Client: The target is a bacterial fluoroacetyl-CoA-specific thioesterase-like domain-containing protein.

Target sequence: MLKEGMSLTLEKIVNENETAAKIASGALNVFATPILIAFMENASFELVQKELPAGETTVGISVDIKHLKANLVGDKIKCVSVLEKIDGKKLDFSVKVYHGDTLVGEGKHGRFIVNEEKFLSKLKG

Starting nanobody, numbered sequentially: QLQLVESGGGLVQAGGSMRLSCAASRNIDNYSMGWHRQAPGKQRELVAKIRFQFMQYADSVKGRFTISRDNTKNTVYLQMNSLKVEDTAVYYCAAEYPVSKETYWGQGTQVTVSS

Co-folded model of the target and the binder:
């Protein structure tokens, strides 16, 4: 059952394929902001997916974050996602990423609960 | 049908290391891949889980175990370091499609840690 205040912590090691230079989001060999966002999205997705009935999932609808510190390939980082608000099908999360005790990114993320089959059939027309 | 085949289990001394492999019969990009274990008389528990490059670990293995994947080989690995007697269990590879929650299981591989 979904409940406000639920949280999940995920970990990752920064891969050489996840740098700004590698994915063309920038020129430097540092952890790419788009991948930081993907990490935050995944933590939020995973946090709520286990509480949803089979056939339901969430889609991302907003991201508002700051990337505060850079990370190098090999750095171990963790993301904490907290379900802050449930408003019908809309879910609001706070997301924070750490390297050790250092905050490296933070912000807010919105997701919307959908039925997979219905959502996809609507897109296919 | 997705088929999963584990390998790499066996007998190891406490403090030692072991690497488990799980080969999938086809592409695993859309699955949440994981390792579970079941010790005698206990329930099967999640050990580690990976989707893309995002990993979750059971508290009992954090800092000692590392899950990884090689998409070119449709293979998932579990590197187990600093092994303890309590890590003794049958280890199962699992692939789950998150939305349907349908899960495919391997047959399991025994890991025995001796003191």
């Amino acid at each position: 059952m979904l409940k406000e205040g639920m949280s999940l912590t995920l970990e990752k090691i920064v891969n050489e394929n996840e740098t700004a230079a590698k994915i063309a989001s920038g020129a430097l060999n540092v952890f790419a902001t788009p991948i930081l966002i993907a990490f935050m999205e995944n933590a939020s997705f995973e946090l709520v997916q286990k509480e949803l009935p089979a056939g339901e999932t969430t889609v991302g609808i907003s991201v508002d974050i700051k990337h505060l510190k850079a990370n190098l390939v090999g750095d171990k980082i963790k993301c904490v996602s907290v379900l802050e608000k449930i408003d019908g099908k809309k879910l609001d999360f706070s997301v924070k990423v750490y390297h050790g005790d250092t905050l490296v990114g933070e912000g807010k993320h919105g997701r919307f609960i959908v039925n997979e089959e219905k959502f996809l059939s609507k897109l296919k027309g | 049908q997705l088929q999963l085949v584990e390998s790499g289990g066996g007998l190891v001394q406490a403090g030692g290391s072991m690497r488990l492999s799980c080969a999938a019969s086809r592409n695993i990009d859309n699955y949440s891949m994981g390792w579970h274990r079941q010790a005698p008389g206990k329930q099967r528990e999640l050990v580690a889980k990976i989707r893309f490059q995002f990993m979750q670990y059971a508290d009992s293995v954090k800092g000692r175990f590392t899950i990884s994947r090689d998409n070119t080989k449709n293979t998932v690995y579990l590197q187990m370091n600093s092994l303890k007697v309590e890590d003794t269990a049958v280890y199962y590879c699992a692939a789950e499609y998150p939305v349907s929650k349908e899960t495919y299981w391997g047959q399991g591989t025994q890991v025995t840690v001796s003191s």

Consultant: All structures and binding outcomes here are computed predictions, not measurements.

Client: What do K49R, R51T and F52P do in the binder's CDR2?

Consultant: Originally, Lys49 forms a salt bridge with target Glu46, Arg51 rests on target Phe45, and Phe52 grazes target Glu18. The mutant is expected to be a weaker binder, so the start remains the parent. Arg49 keeps the bridge but approaches the target's positive Lys50, Thr51 and Pro52 make no lasting contact, and binder Phe54 shifts. Any of these could contribute.

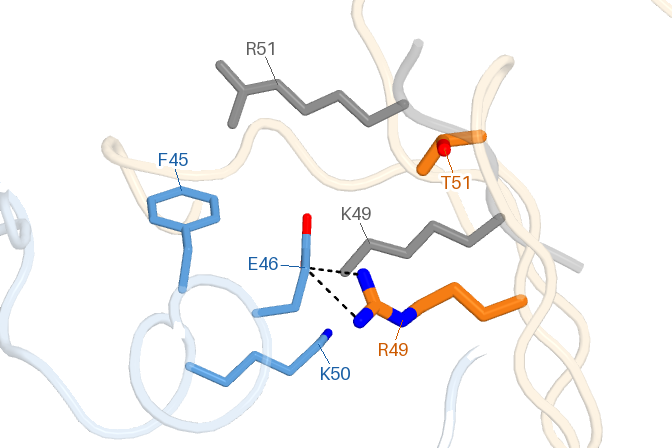
K49R and R51T near target Phe45, Glu46 and Lys50, with old side chains gray, new ones orange and target residues blue. In every panel, a dashed line is a polar contact in that particular model; the description keeps to bonds found in a majority of the models.

Client: And Y97A with K101G, in CDR3?

Consultant: Tyr97 hydrogen-bonds to target Glu116, while Lys101 bonds to the target backbone at Gln49, Lys50 and Leu52 and lies against Ala54. The pair is predicted to weaken binding greatly and is dropped. No reliable pose emerges, perhaps because those side-chain bonds are gone.

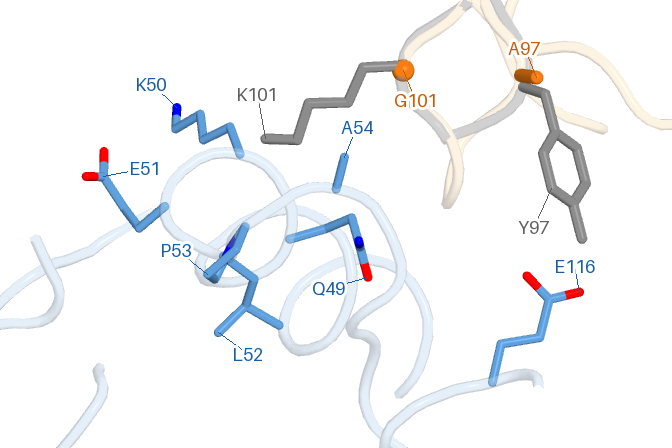
Y97A and K101G near target Gln49, Lys50, Leu52 and Glu116.

Client: What about R51L alone?

Consultant: Replacing the arginine that leans on target Phe45 is expected to hurt, so the parent stays. Leucine still meets Phe45 and also touches target Glu46, an acid that may prefer a positive neighbor.

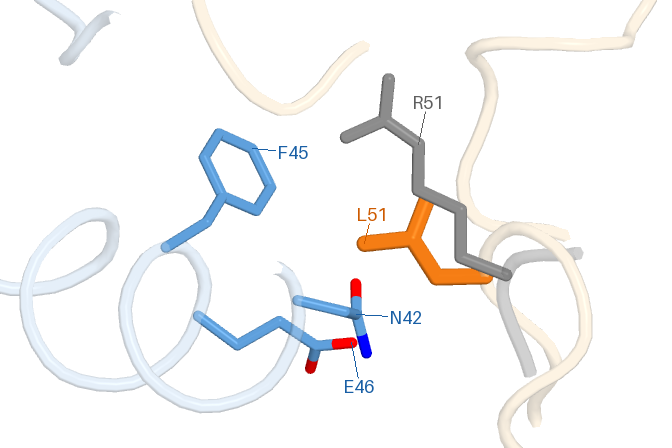
R51L beside target Phe45 and Glu46.

Client: How do F52Y and Q53D fare?

Consultant: Phe52 and Gln53 only brush target Glu18, with Gln53 also skimming target Lys12 and Asn15. This mutant is expected to be a stronger binder and becomes the parent. Tyr52 lies against Glu18 and hydrogen-bonds to it, while Asp53 brings a like charge close. The bond may outweigh the repulsion, but neither substitution is isolated here.

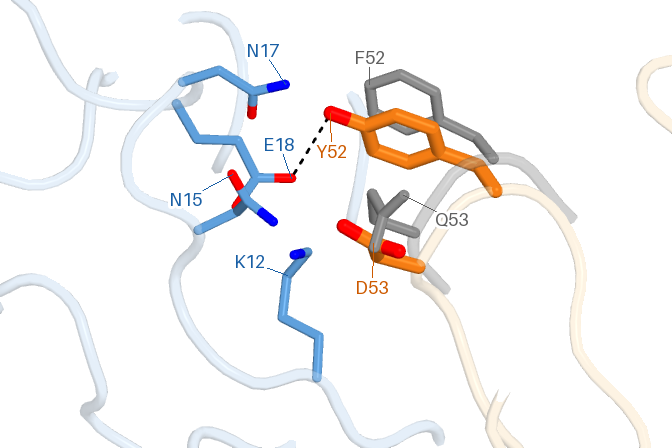
F52Y and Q53D near target Lys12, Asn15 and Glu18.

Client: What does D53T do?

Consultant: Asp53 sits near the target's similarly negative Glu18. Predicted binding hardly changes, and Asp53 stays. Thr53 hydrogen-bonds to target Lys12 and Glu18, but binder Tyr52 loses its Glu18 bond, possibly an even trade.

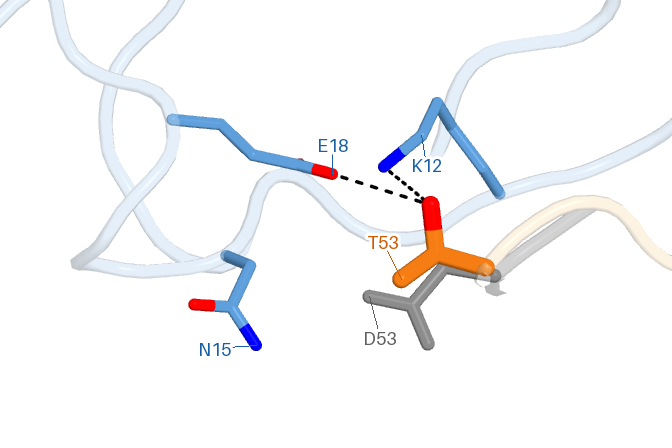
D53T beside target Lys12 and Glu18.

Client: And the reversal Y52F?

Consultant: It removes the hydroxyl bonded to target Glu18. Binding is expected to stay about the same, and the parent keeps Tyr52. Phe52 has no stable contact, so that hydrogen bond alone seems not to explain the earlier gain.

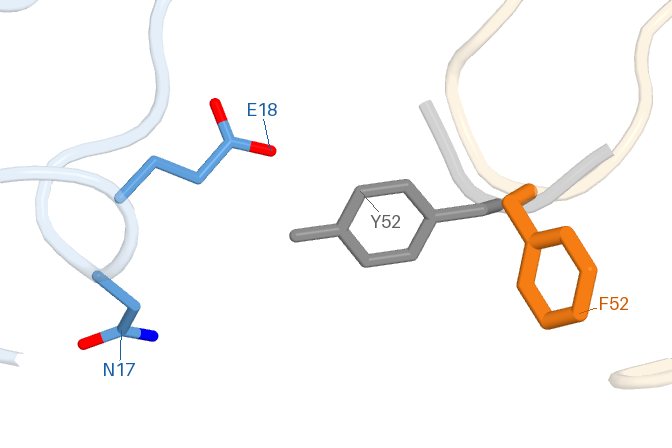
Y52F near target Asn17 and Glu18.

Client: What about Y52K with M55Y?

Consultant: Tyr52 engages target Glu18; Met55 pairs backbones with target Glu11 and touches both it and Lys12. A much weaker binder is expected, so neither is kept. Lys52 finds no steady partner, while Tyr55 preserves methionine's contacts. Binder Lys49 loses its bridge and binder Val99 leaves target Thr57, suggesting a wider disturbance.

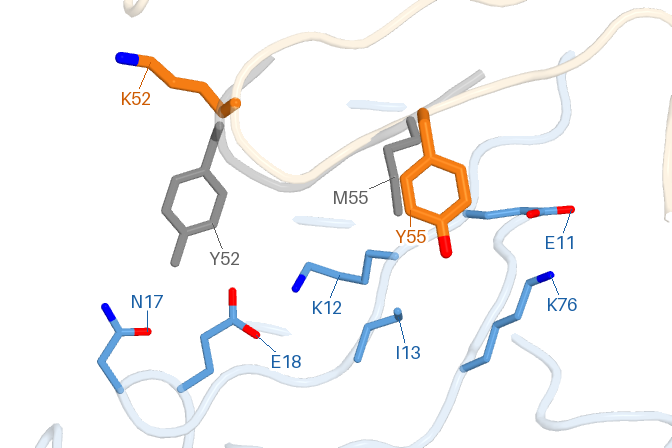
Y52K and M55Y near target Glu11, Lys12 and Glu18.

Client: What happens with K101L?

Consultant: In this parent, Lys101 bonds to the target backbone at Lys50 and Leu52 and rests on Ala54. The substitution is expected to hurt badly and is discarded. The mutant has no dependable pose. Lysine's amine can donate hydrogen bonds to backbone carbonyls, probably an anchor that leucine cannot supply.

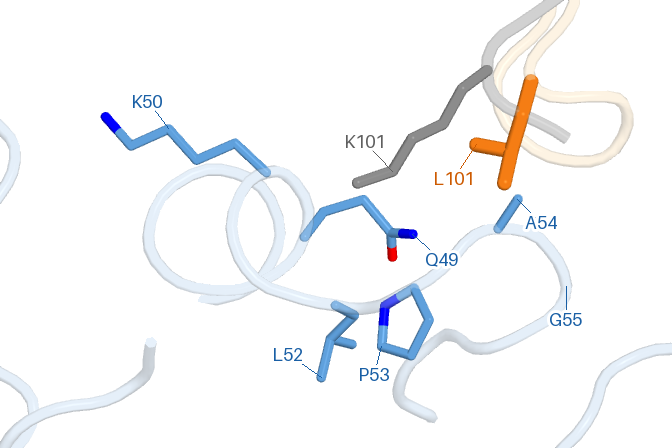
K101L laid onto the parent's pose, near target Lys50, Leu52 and Ala54.

Client: How about Y52H, F54H and V99P?

Consultant: Tyr52 bonds to target Glu18, and Phe54 nestles among target Lys12, Ala38, Phe39 and Asn42. Val99 pairs backbones with target Gly55 and touches it, Thr57 and Glu116. Together they are predicted to weaken binding sharply, and the parent stands. His52 loses steady contact, His54 hydrogen-bonds to Asn42 but leaves Ala38, and Pro99 packs only against Glu116. Poorer nonpolar packing is a plausible cause.

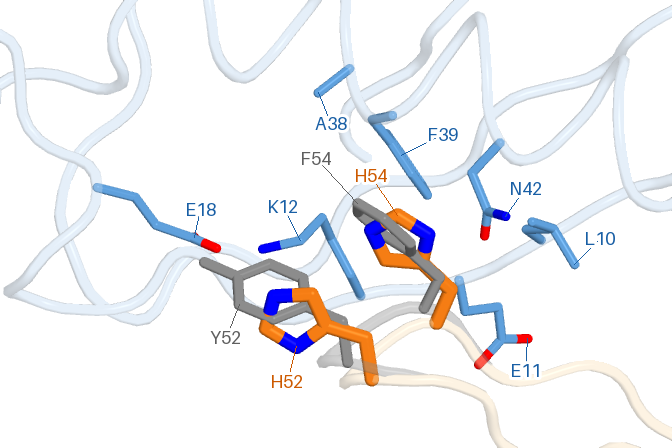
Y52H and F54H near target Glu18, Ala38, Phe39 and Asn42.

Client: And R51Y, F54W and V99H?

Consultant: Arg51 now only grazes target Phe45 and Glu46, Phe54 occupies the patch around target Phe39, and Val99 holds target Gly55. This mutant is expected to bind far more weakly and is set aside. Bulkier rings might crowd the interface, but without a trustworthy pose the cause is unclear.

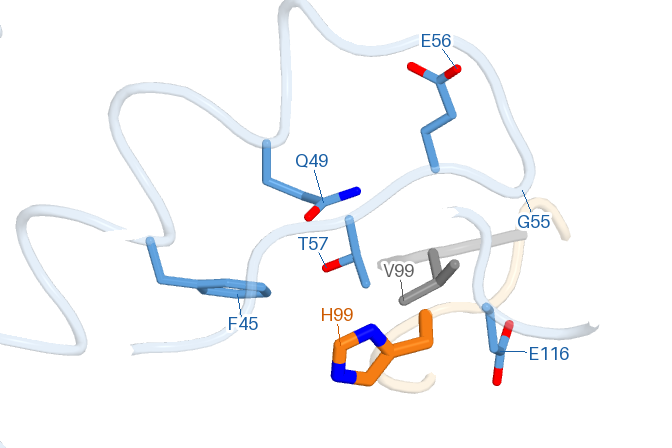
V99H laid onto the parent's pose, near target Gly55, Thr57 and Glu116.

Client: What do D53N and V99S give?

Consultant: Asp53 neighbors target Glu18, and Val99 fits against target Gly55, Thr57 and Glu116. The pair is expected to hurt and is not adopted. Asn53 hydrogen-bonds to target Lys12 and Glu18; Ser99 keeps the backbone bond and adds one to Glu116. These bonds may not repay the loss of valine's packing.

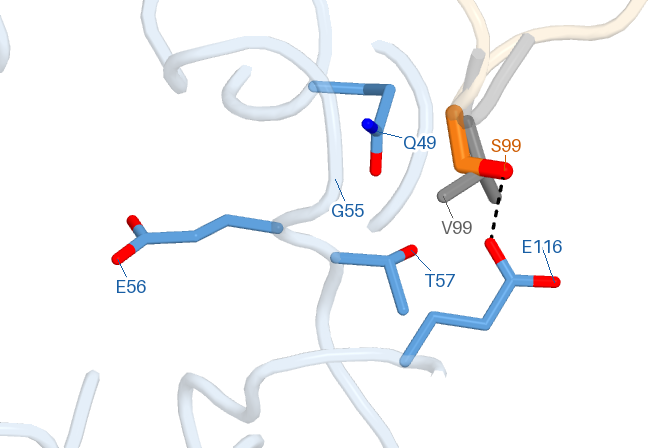
V99S beside target Gly55, Thr57 and Glu116.

Client: What about D53E, F54Y and Q56Y?

Consultant: Asp53 is near target Glu18, Phe54 covers the target's Phe39 patch, and Gln56 lies on target Leu8 and Leu10. The trio is predicted to strengthen binding, making this the parent. Glu53, though still near Glu18, forms a salt bridge with target Lys12 and a hydrogen bond with target Asn15. Tyr54 keeps that patch except Ala38, and Tyr56 covers both leucines. Longer reach at 53 or broader packing at 56 may contribute, despite binder Tyr52 losing its Glu18 bond and Lys101 its bond to target Lys50.

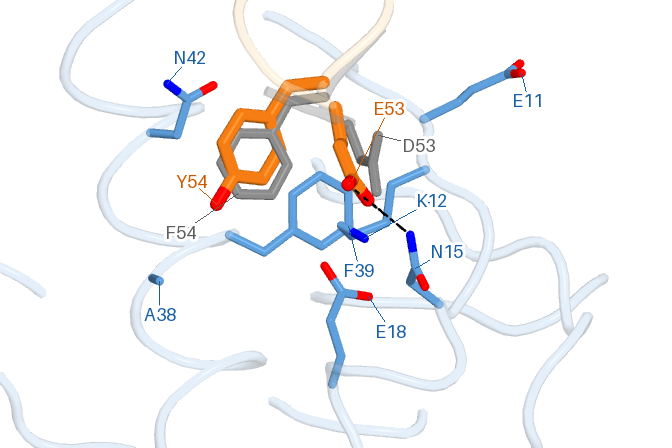
D53E and F54Y near target Lys12, Asn15, Glu18 and Phe39.

Client: How do Y56L, P98Y and V99K fare?

Consultant: Tyr56 covers those target leucines, Pro98 skims target Phe45 and Gln49, and Val99 holds target Gly55. Predicted binding falls steeply, so the parent stays. Leu56 and Tyr98 make much the same contacts as before. Lys99 gains a salt bridge to target Glu116 but loses the Gly55 backbone bond, and binder Lys49 loses its bridge. New charge pairing apparently cannot compensate.

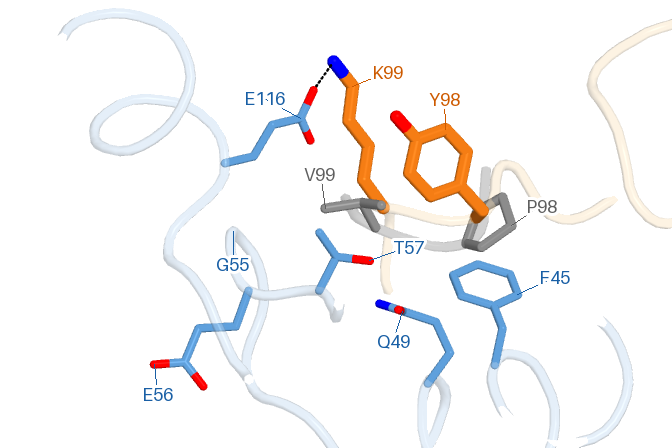
P98Y and V99K near target Phe45, Gly55 and Glu116.

Client: And Y97L?

Consultant: In this parent, Tyr97 has no persistent target contact. Leucine is expected to help and is carried forward. It has no such contact either, so the contacts do not explain the gain.

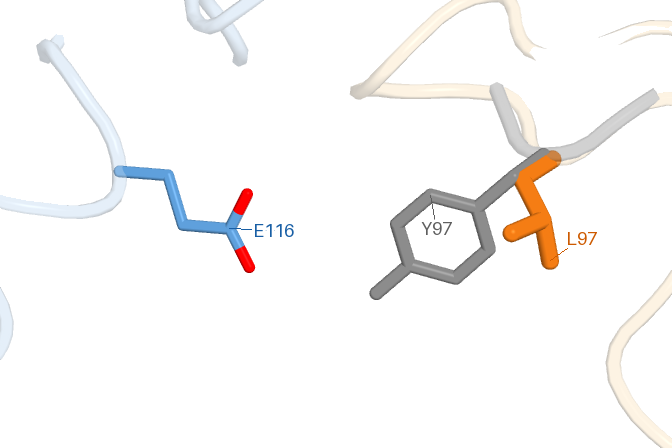
Y97L shown with target Glu116.

Client: What does S100I do?

Consultant: Ser100 lightly touches target Ala54 and Gly55. The substitution is predicted to weaken binding, so serine stays. Isoleucine adds no packing, while binder Lys49 loses its bridge and binder Pro98 its backbone bond to target Gln49. The extra bulk may shift the loop.

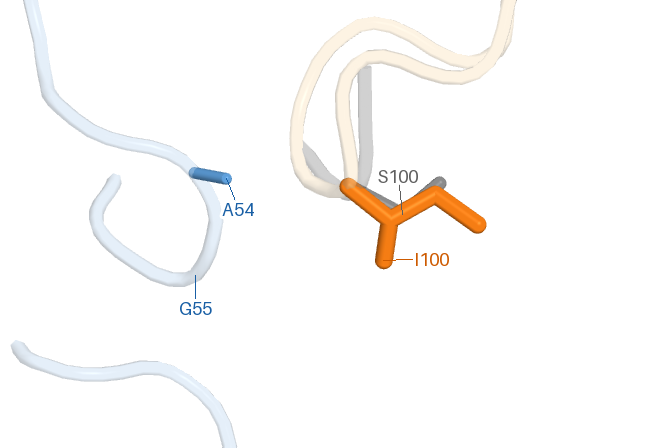
S100I beside target Ala54 and Gly55.

Client: What about Y54M?

Consultant: Tyr54 sits against target Lys12, Phe39 and Asn42. The mutant is expected to be a far weaker binder and is dropped. Methionine reaches the same residues, though binder Tyr56 slips off target Leu10. A flat, six-membered ring probably fills this site better than a flexible chain.

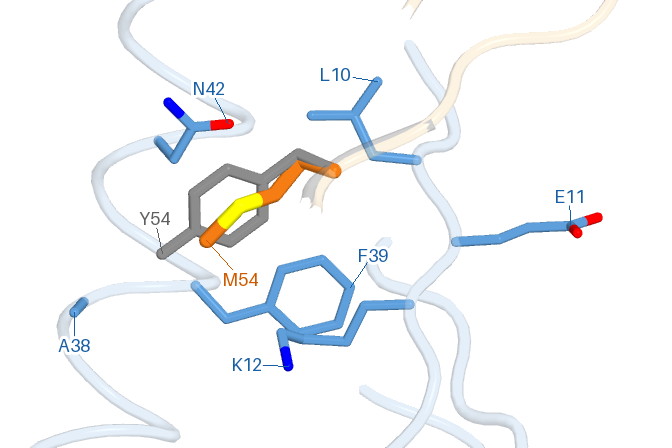
Y54M among target Lys12, Phe39 and Asn42.

Client: And M55T with V99Y?

Consultant: Met55 and Val99 pair backbones with target Glu11 and Gly55, respectively. Changing both is expected to hurt severely, and the parent stands. No credible pose results; altered side-chain shapes might obstruct those close backbone approaches.

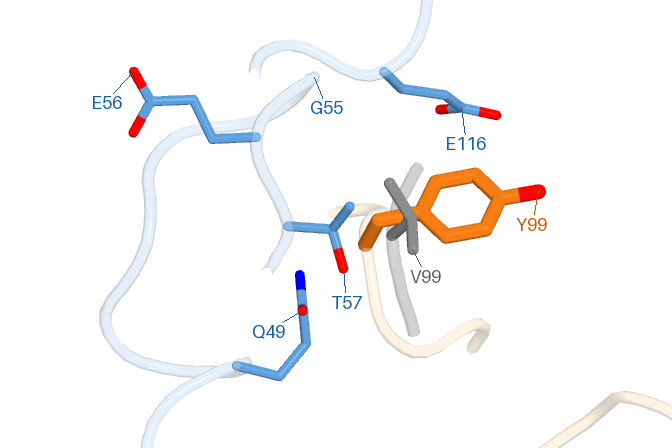
V99Y near target Gly55, Thr57 and Glu116.

Client: Which design is best overall?

Consultant: The one carrying F52Y, Q53E, F54Y, Q56Y and Y97L. Its interface is confidently modelled, and it is expected to be a much stronger binder than the start.

Final sequence: QLQLVESGGGLVQAGGSMRLSCAASRNIDNYSMGWHRQAPGKQRELVAKIRYEYMYYADSVKGRFTISRDNTKNTVYLQMNSLKVEDTAVYYCAAELPVSKETYWGQGTQVTVSS

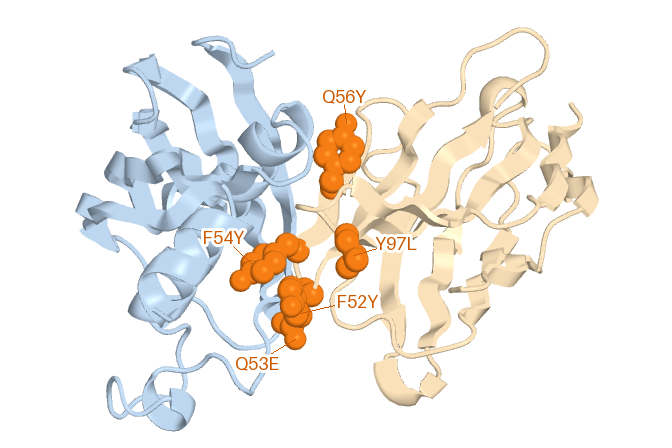
The final complex, with the target pale blue, the binder pale orange and side chains differing from the start as orange spheres.

Client: What does this target want from a binder?

Consultant: In CDR2, the predictions favor positive Lys49 and Arg51 facing target Glu46, and phenylalanine or tyrosine at 54 against target Phe39. They also favor Glu53 reaching target Lys12 and Tyr56 over target Leu8 and Leu10, although these are supported only jointly with Tyr54. Met55 supplies backbone pairing to target Glu11, and position 52 accepts either tyrosine or phenylalanine.

In CDR3, they favor Leu97, compact Val99 against target Gly55, small Ser100, and Lys101 bonding to the target backbone. They argue against leucine at 51 or 101, methionine at 54 and isoleucine at 100. Every mutant replacing Val99 is also predicted to bind more weakly, though each carries other substitutions. An extra hydrogen bond or salt bridge appears a poor trade when it costs existing packing or backbone pairing.